# A minibinder against a putative cache sensor protein

The starting design is a 71-residue minibinder that rests its second and third helices, and the loop between them, against a putative cache sensor protein from Rhodospirillales. All structures and binding effects described here come from computation, not experiment.

Target sequence: MKYLKLITIAFSLFSFISTGWAEDRGTREEAKQLALEAASFLSKMGEEKAFSEFQNPEGIFRKKDLYVFVQDFKCNFFAHGLNPKLVGKNIWNLKNPNGRFACQDIVHATQKDGQAWTDYIFQDPHTGKLAEKTTFSIEVGHYIVMVGVYK

Starting binder: SEYEKRLNKFMKKLKKRVEKEAKKYGKIVNDEIIERLKGIKEQYEVLGLEPKDEDLDFLLKPIKELILAQN

Backbone model:
Amino acid sequence: MKYLKLITIAFSLFSFISTGWAEDRGTREEAKQLALEAASFLSKMGEEKAFSEFQNPEGIFRKKDLYVFVQDFKCNFFAHGLNPKLVGKNIWNLKNPNGRFACQDIVHATQKDGQAWTDYIFQDPHTGKLAEKTTFSIEVGHYIVMVGVYK
Amino acid sequence: SEYEKRLNKFMKKLKKRVEKEAKKYGKIVNDEIIERLKGIKEQYEVLGLEPKDEDLDFLLKPIKELILAQN
């Protein structure tokens, strides 16, 4: 049936467009799962292997627009999956465009329950523009392991 | 550097928008607003963010709140 094949092609094109758009963005649930996996990897494999893998642009912790970053409770960077040049920088006193000290907020929220969600503004790797971000954080020893999603 | 030139040009554009917004409401660019602009520049420098003109209105929004809060 010729018109049935046309309907199938149109349906496939519509689904492909929608599916492709959704697959470029990590969800909140995927970000939390990735952070938990990264936390387990750090605990099992140690700092050297874990931080190297988090910063591997083709690594297992780069999924969609998700990336892992790691700080201590003093806001020193130890790994950053998007920009490894941040390692060694301290951002305790760095004021987010929203007027808050985003890293202090992450530290204080994470200290309460060992994990938290924190909202702040950061550059979205998909668009290259600033966007609101929510980041899942989890304590692992002296580190905070994090993955964010862009809204 | 080329990054410094791009960032300085971007910050000049942001400052001009802030000045226009303050004038629109009969306000000034006070010390709190100057500190916020310095903080935005510092965040770009420390985090290596690429300045994009599409972000100017986004950055202006929280600064407008400071403008409107003046007595």
């Amino acid at each position: 049936m010729k018109y049935l094949k046309l309907i199938t092609i149109a349906f496939s094109l519509f689904s492909f467009i929608s599916t492709g758009w959704a697959e470029d963005r990590g969800t909140r649930e995927e970000a939390k799962q990735l952070a938990l996996e990264a936390a387990s990897f750090l605990s099992k494999m140690g700092e050297e292997k874990a931080f190297s893998e988090f910063q591997n642009p083709e690594g297992i912790f780069r999924k969609k627009d998700l990336y892992v970053f790691v700080q201590d409770f003093k806001c020193n960077f130890f790994a950053h999956g998007l920009n490894p040049k941040l390692v060694g920088k301290n951002i305790w006193n760095l004021k987010n465009p929203n007027g808050r000290f985003a890293c202090q907020d992450i530290v204080h929220a994470t200290q309460k329950d060992g994990q938290a969600w924190t909202d702040y503004i950061f550059q979205d790797p998909h668009t290259g523009k600033l966007a609101e971000k929510t980041t899942f954080s989890i304590e692992v020893g002296h580190y905070i392991v994090m993955v964010g999603v862009y809204k | 550097s080329e990054y410094e030139k791009r960032l300085n040009k971007f910050m000049k554009k942001l400052k001009k928008r802030v000045e226009k917004e303050a004038k629109k409401y009969g306000k000034i660019v006070n010390d709190e607003i100057i500190e916020r602009l310095k903080g935005i520049k510092e965040q770009y420098e420390v985090l290596g963010l690429e300045p994009k003109d599409e972000d100017l209105d986004f950055l202006l929004k929280p600064i407008k709140e400071l403008i409107l809060a003046q007595n």

Helix 2 lies along target L94 and P97, the loop passes target Q123, and helix 3 covers target L130. Each variant is compared with the parent, the best design so far. Substitutions always refer to the binder.

## Helices 2 and 3 and the connecting loop

Q: What does R36E do in helix 2?

A: Predicted binding is weaker. R36 packs on target G99, whereas glutamate forms a salt bridge with target K95. Elsewhere, binder Q43 gains contacts and F58 leaves target A131. The new charge pair apparently does not make up for what is lost.

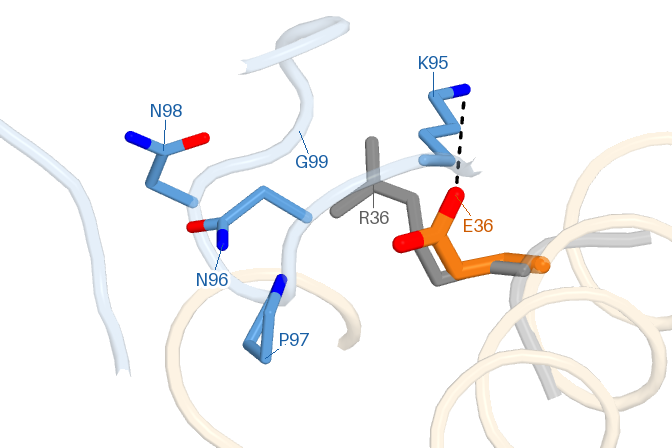
R36E beside target K95, P97 and G99, with the old side chain gray, the new one orange and target residues blue. Dashes in these pictures mark polar contacts in a single prediction; the description keeps to bonds found in a majority of the models.

Q: How does V46D in helix 2 fare together with L59F in helix 3?

A: The pair ranks far worse. In the parent, V46 packs on target L94 and its backbone hydrogen-bonds to K89, while L59 touches target P97 and L130. The variant cannot be placed reliably, so neither its contacts nor each substitution's share can be judged.

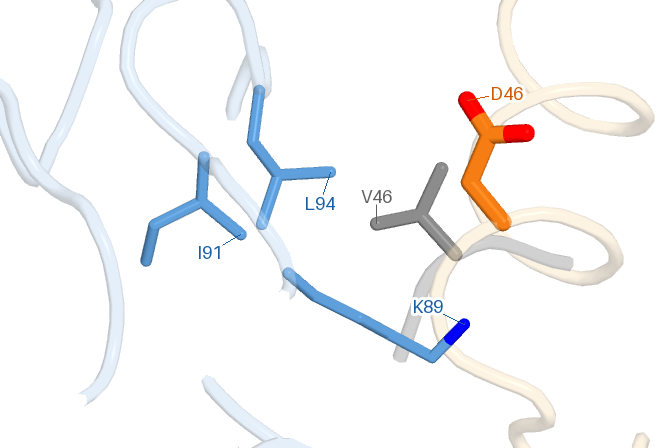
V46D with target K89, I91 and L94.

Q: What follows from D55E and L59I, both in helix 3?

A: The variant is predicted to bind much more weakly. Both positions keep their partners, including the hydrogen bond from binder residue 55 to the target L130 backbone. However, binder Q43, L47 and L49 lose contacts while Y44 and P62 gain some, suggesting that the binder sits differently.

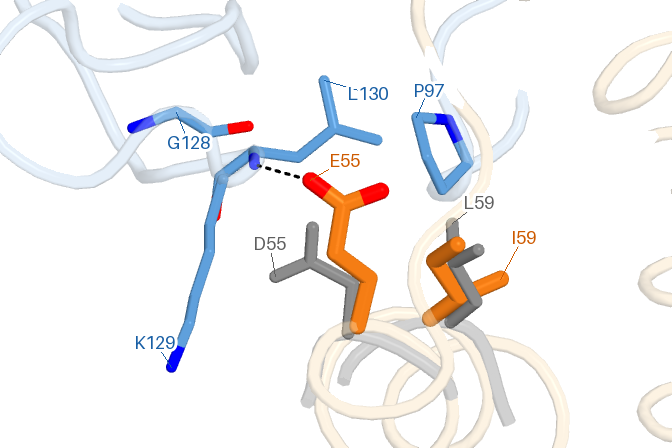
D55E and L59I with target P97, K129 and L130.

Q: What about V46W alone?

A: It comes out far behind in the prediction, with no dependable binding pose. Valine's spot beside target L94 and K89 may not accommodate a bulky, rigid indole ring.

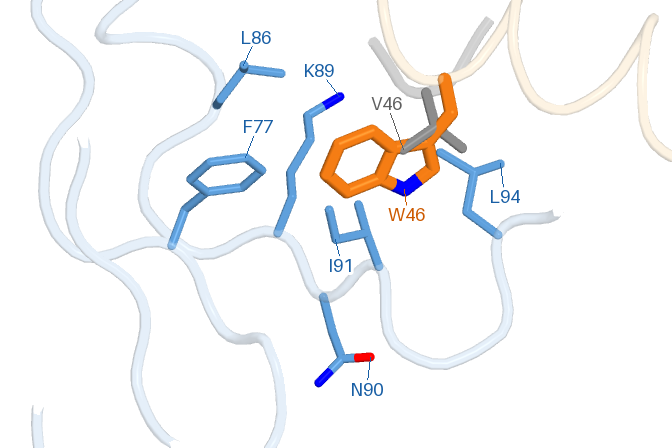
V46W with target L86, K89, I91 and L94.

Q: How do E50S in the loop and E54R in helix 3 compare with the parent?

A: Together they rank worse. Position 50 loses its backbone hydrogen bond to target Q123 and only grazes that residue. R54 still packs on target K129 and adds a hydrogen bond to the T127 backbone. Placing a positive charge beside lysine may be costly, but neither substitution is isolated.

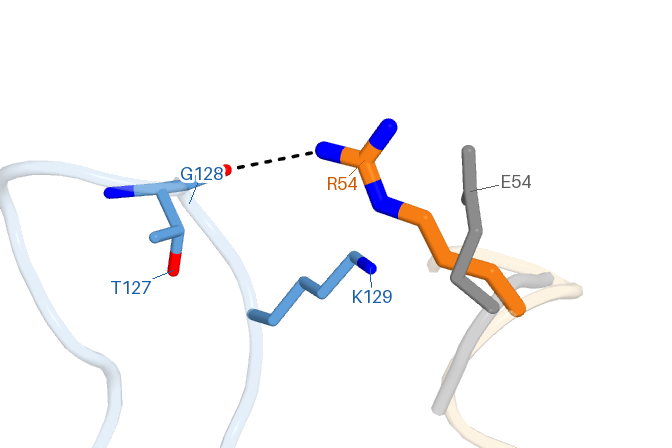
E54R with target T127, G128 and K129.

## The face toward target L94 and P97

Q: What is the effect of E42T in helix 2?

A: It is predicted to be deleterious. Glutamate packs on target L94, which threonine scarcely reaches. Threonine's beta-branched side chain is also less suited to a helix, and that may matter more than the contact.

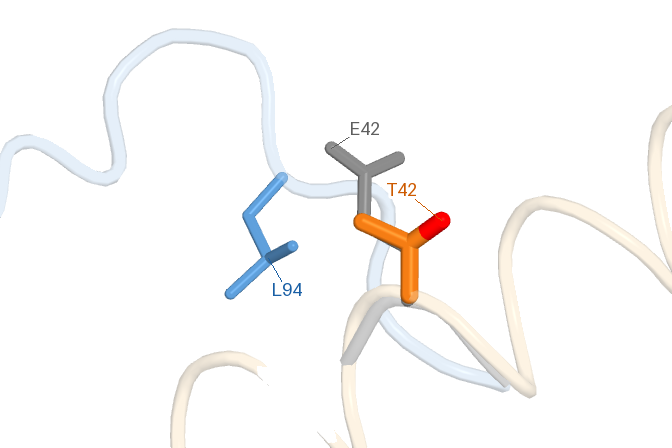
E42T with target L94.

Q: What happens with G39S in helix 2 and P62L in helix 3?

A: Predicted binding is stronger, and this variant becomes the parent. Serine packs on target K95, which glycine hardly touched. Leucine turns proline's glancing contact with target P97 into packing on P97 and I121. Added nonpolar contact and steadier helices could both help, though the credit cannot be divided.

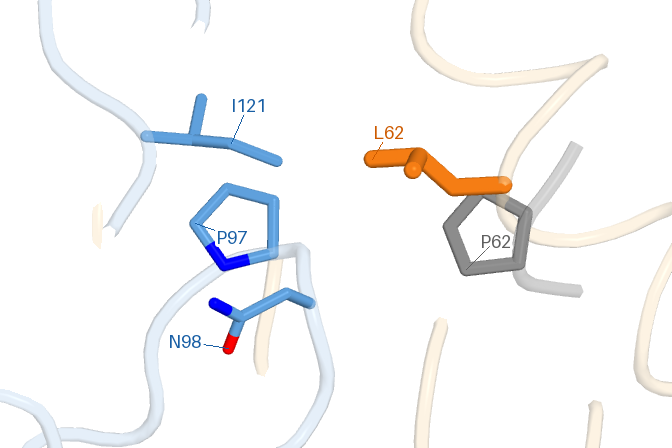
P62L with target P97, N98 and I121.

Q: How do S39A and V46E fare in helix 2?

A: The pair is predicted to be neutral, so the parent stays. Alanine still packs on target K95, suggesting that serine's hydroxyl is dispensable. E46 keeps contact with target L94 and forms a salt bridge with K89 in place of the backbone hydrogen bond. Its flexible chain may suit this spot between a leucine and a lysine.

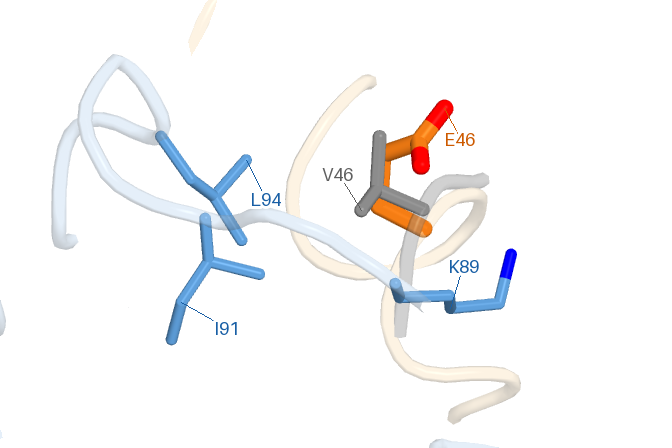
V46E with target K89, I91 and L94.

## Contacts from target L94 across to L130

Q: What does D55E do on its own?

A: It ranks far worse. Glutamate keeps aspartate's packing on target K129 and L130 and its hydrogen bond to the L130 backbone, while binder Y44 newly touches L130. The contacts show no obvious loss, but making the same bond with a longer side chain may displace helix 3.

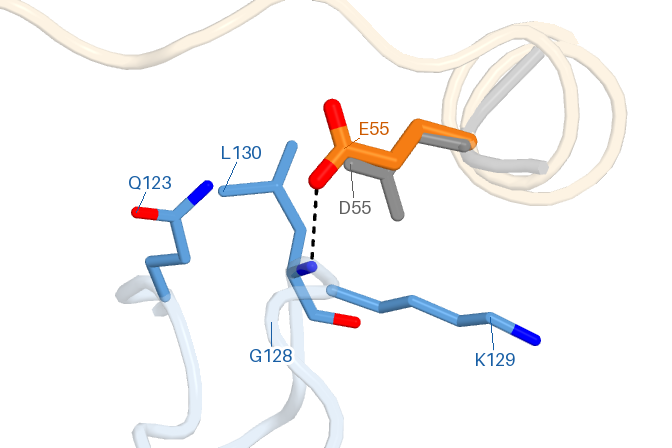
D55E with target G128, K129 and L130.

Q: How does R36Q compare?

A: The variant is predicted to bind more weakly. In this parent, R36 hydrogen-bonds to the target P97 backbone and packs on G99. Glutamine keeps only the bond. Since glutamate also left G99, arginine's reach or positive charge seems useful.

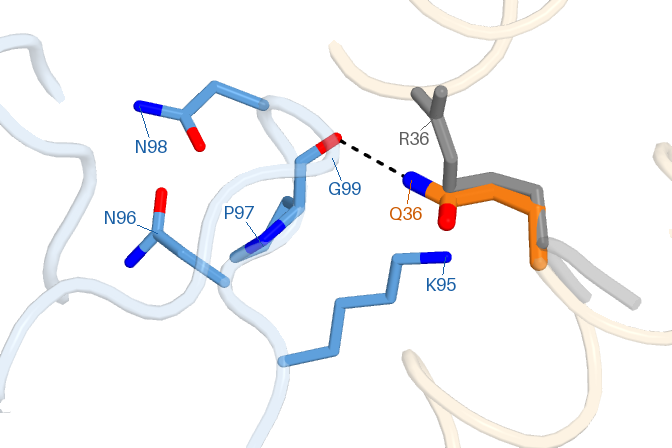
R36Q with target P97, N98 and G99.

Q: What about L59F alone?

A: Predicted binding is much weaker. Phenylalanine touches target P97 and L130 just as leucine does, but binder D55 loses its packing on target K129. The site seems sensitive to shape, with the ring perhaps nudging helix 3 aside.

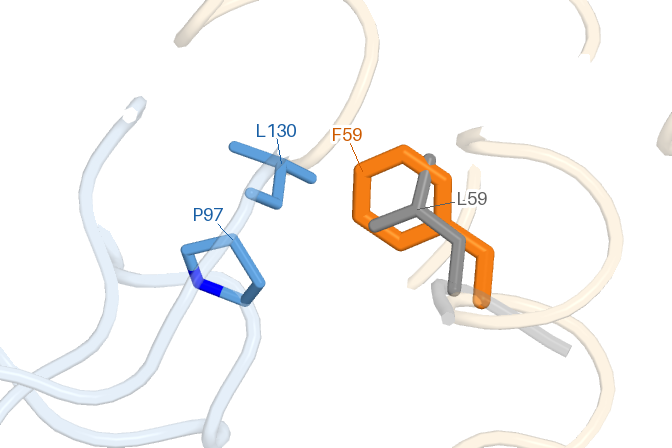
L59F with target P97 and L130.

Q: What follows from E42M in helix 2 with K52E in the loop?

A: They come out far behind in the prediction. Methionine preserves packing on target L94, E52 largely withdraws from target G128, and binder Y44 gains contact with target L130. The charge reversal may disturb the loop, but either substitution could be responsible.

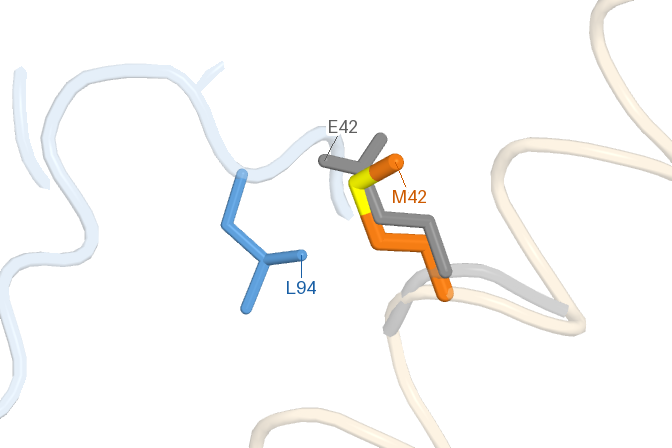
E42M with target L94.

Q: How does E42A fare with F58Y in helix 3?

A: The ranking is about the same. Alanine only brushes target L94, so losing that contact is unlikely to explain E42T by itself. Tyrosine keeps phenylalanine's packing on target I121 and L130 but loses A131.

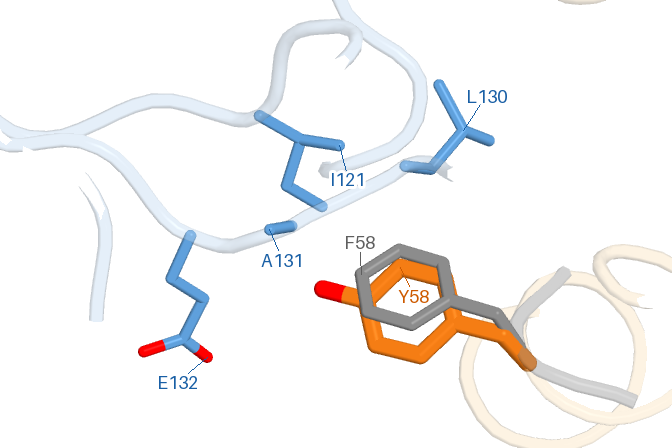
F58Y with target I121, L130 and A131.

## Helix 1 and the interface margins

Q: What does N8D do in helix 1?

A: It is predicted to be neutral. Neither side chain makes steady contact with the target, so the added charge probably has little to act on.

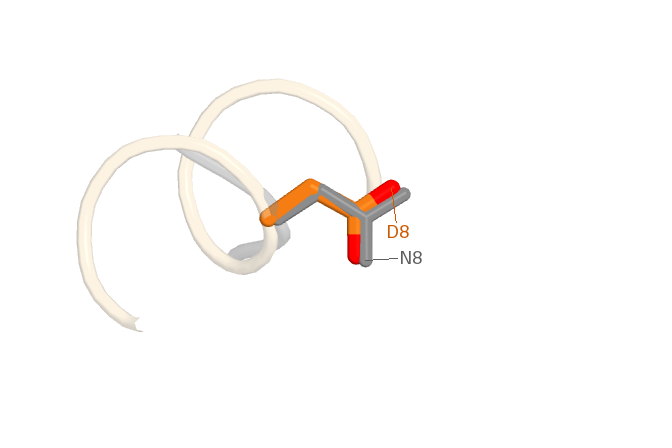
N8D, with no target residue close enough to be drawn.

Q: And E45D in helix 2 combined with F58Y?

A: Predicted binding is essentially unchanged. Both acids only skim target K89. Y58 again packs on target I121 and L130 without A131, suggesting that the aromatic ring matters more than that contact.

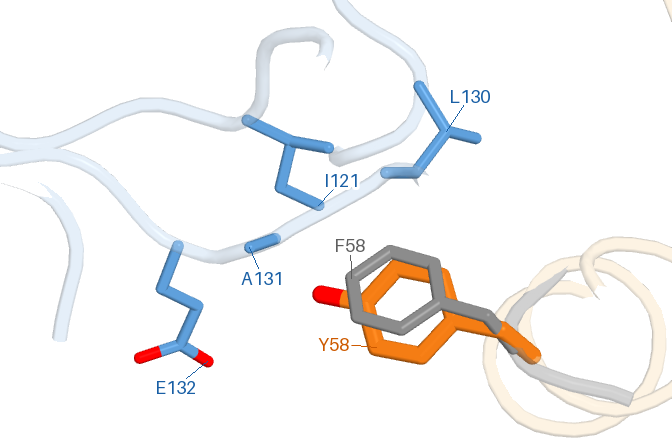
F58Y with target I121, L130 and A131.

## Around target F122 and I121

Q: What is the effect of Q43F in helix 2?

A: The variant is predicted to bind much more tightly and becomes the parent. Glutamine packs on target L94 and P97, whereas phenylalanine packs on N96, P97 and F122. An aromatic ring probably suits the nonpolar proline and phenylalanine surfaces far better than a polar amide does.

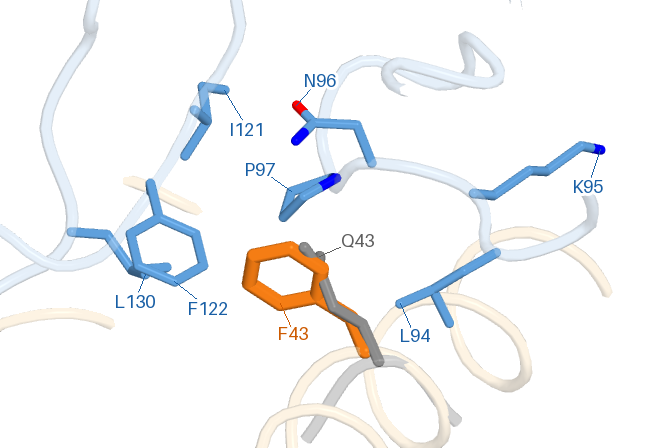
Q43F with target L94, N96, P97 and F122.

Q: How do E50K in the loop and L62F in helix 3 fare?

A: They draw level with the parent in the prediction. K50 makes a backbone hydrogen bond to target Q123, which E50 by now hardly touches. F62 keeps target I121 but trades P97 for N98. Binder K52 gains a hydrogen bond to the target T127 backbone, while R36 and D55 lose some packing, so the changes may cancel.

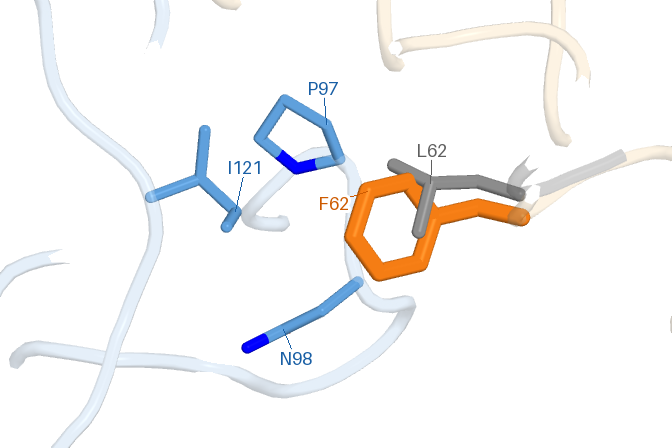
L62F with target P97, N98 and I121.

Q: What does L47W do in helix 2?

A: It ranks about the same. Tryptophan retains target L86, L94 and F122 and also reaches F77 and I91. However, binder V46 loses its hydrogen bond to target K89, and L62 leaves target I121. The larger ring seems to fit at its neighbors' expense.

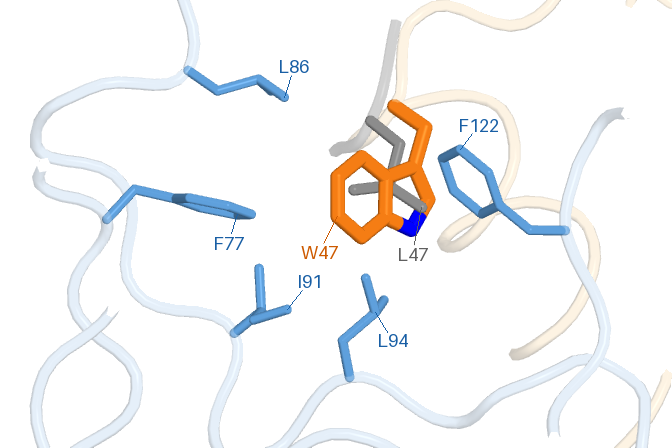
L47W with target F77, L86, I91, L94 and F122.

Q: What happens when F43K is paired with D55N?

A: The pair is predicted to be strongly deleterious. K43 gives up target N96 and P97, packs on L94 and F122, and hydrogen-bonds to the I121 backbone. N55 keeps aspartate's contacts and adds a bond to the target G128 backbone. Binder Y44 and L49 also gain contacts. Losing the ring, or the negative charge near target K129, may outweigh these gains.

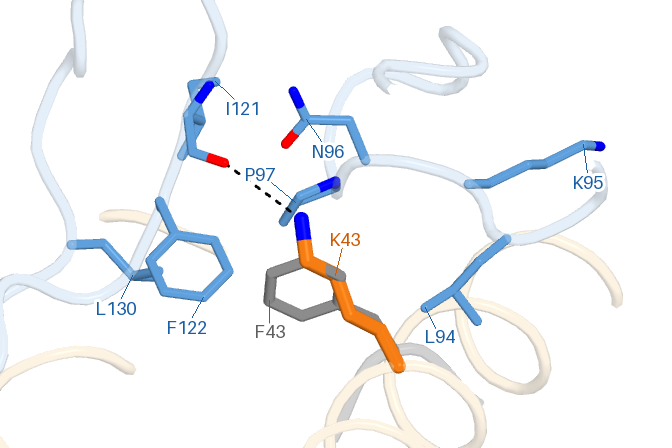
F43K with target L94, P97, I121 and F122.

## What this target wants from a binder

The best design carries G39S, Q43F and P62L. It ranks far better than the start, and its interface is predicted with confidence.

Final binder: SEYEKRLNKFMKKLKKRVEKEAKKYGKIVNDEIIERLKSIKEFYEVLGLEPKDEDLDFLLKLIKELILAQN

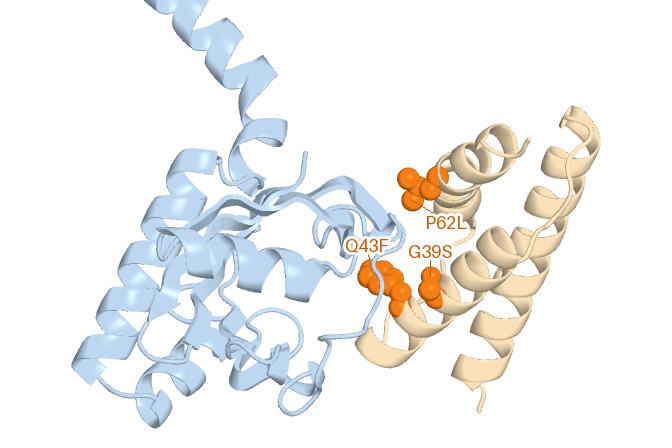
The final complex, with the target pale blue, the binder pale orange and side chains that differ from the start as orange spheres.

The predictions favor nonpolar packing across target L94, P97, I121, F122 and L130. Phenylalanine at binder position 43 gives the clearest gain. Around it, they favor leucine at 59 and accept leucine or tryptophan at 47, phenylalanine or tyrosine at 58, and leucine or phenylalanine at 62. Serine or alanine suits 39, and valine or glutamate suits 46, though several of these alternatives appear only in pairs.

Among the polar contacts, the predictions favor arginine at 36, reaching target P97 and G99, and the short aspartate at 55, bonded to the target L130 backbone. They disfavor tryptophan at 46, phenylalanine at 59, glutamate at 55, threonine at 42 and glutamate or glutamine at 36. An extra hydrogen bond or salt bridge does not by itself mean tighter predicted binding, and fit with the neighboring residues seems to matter more.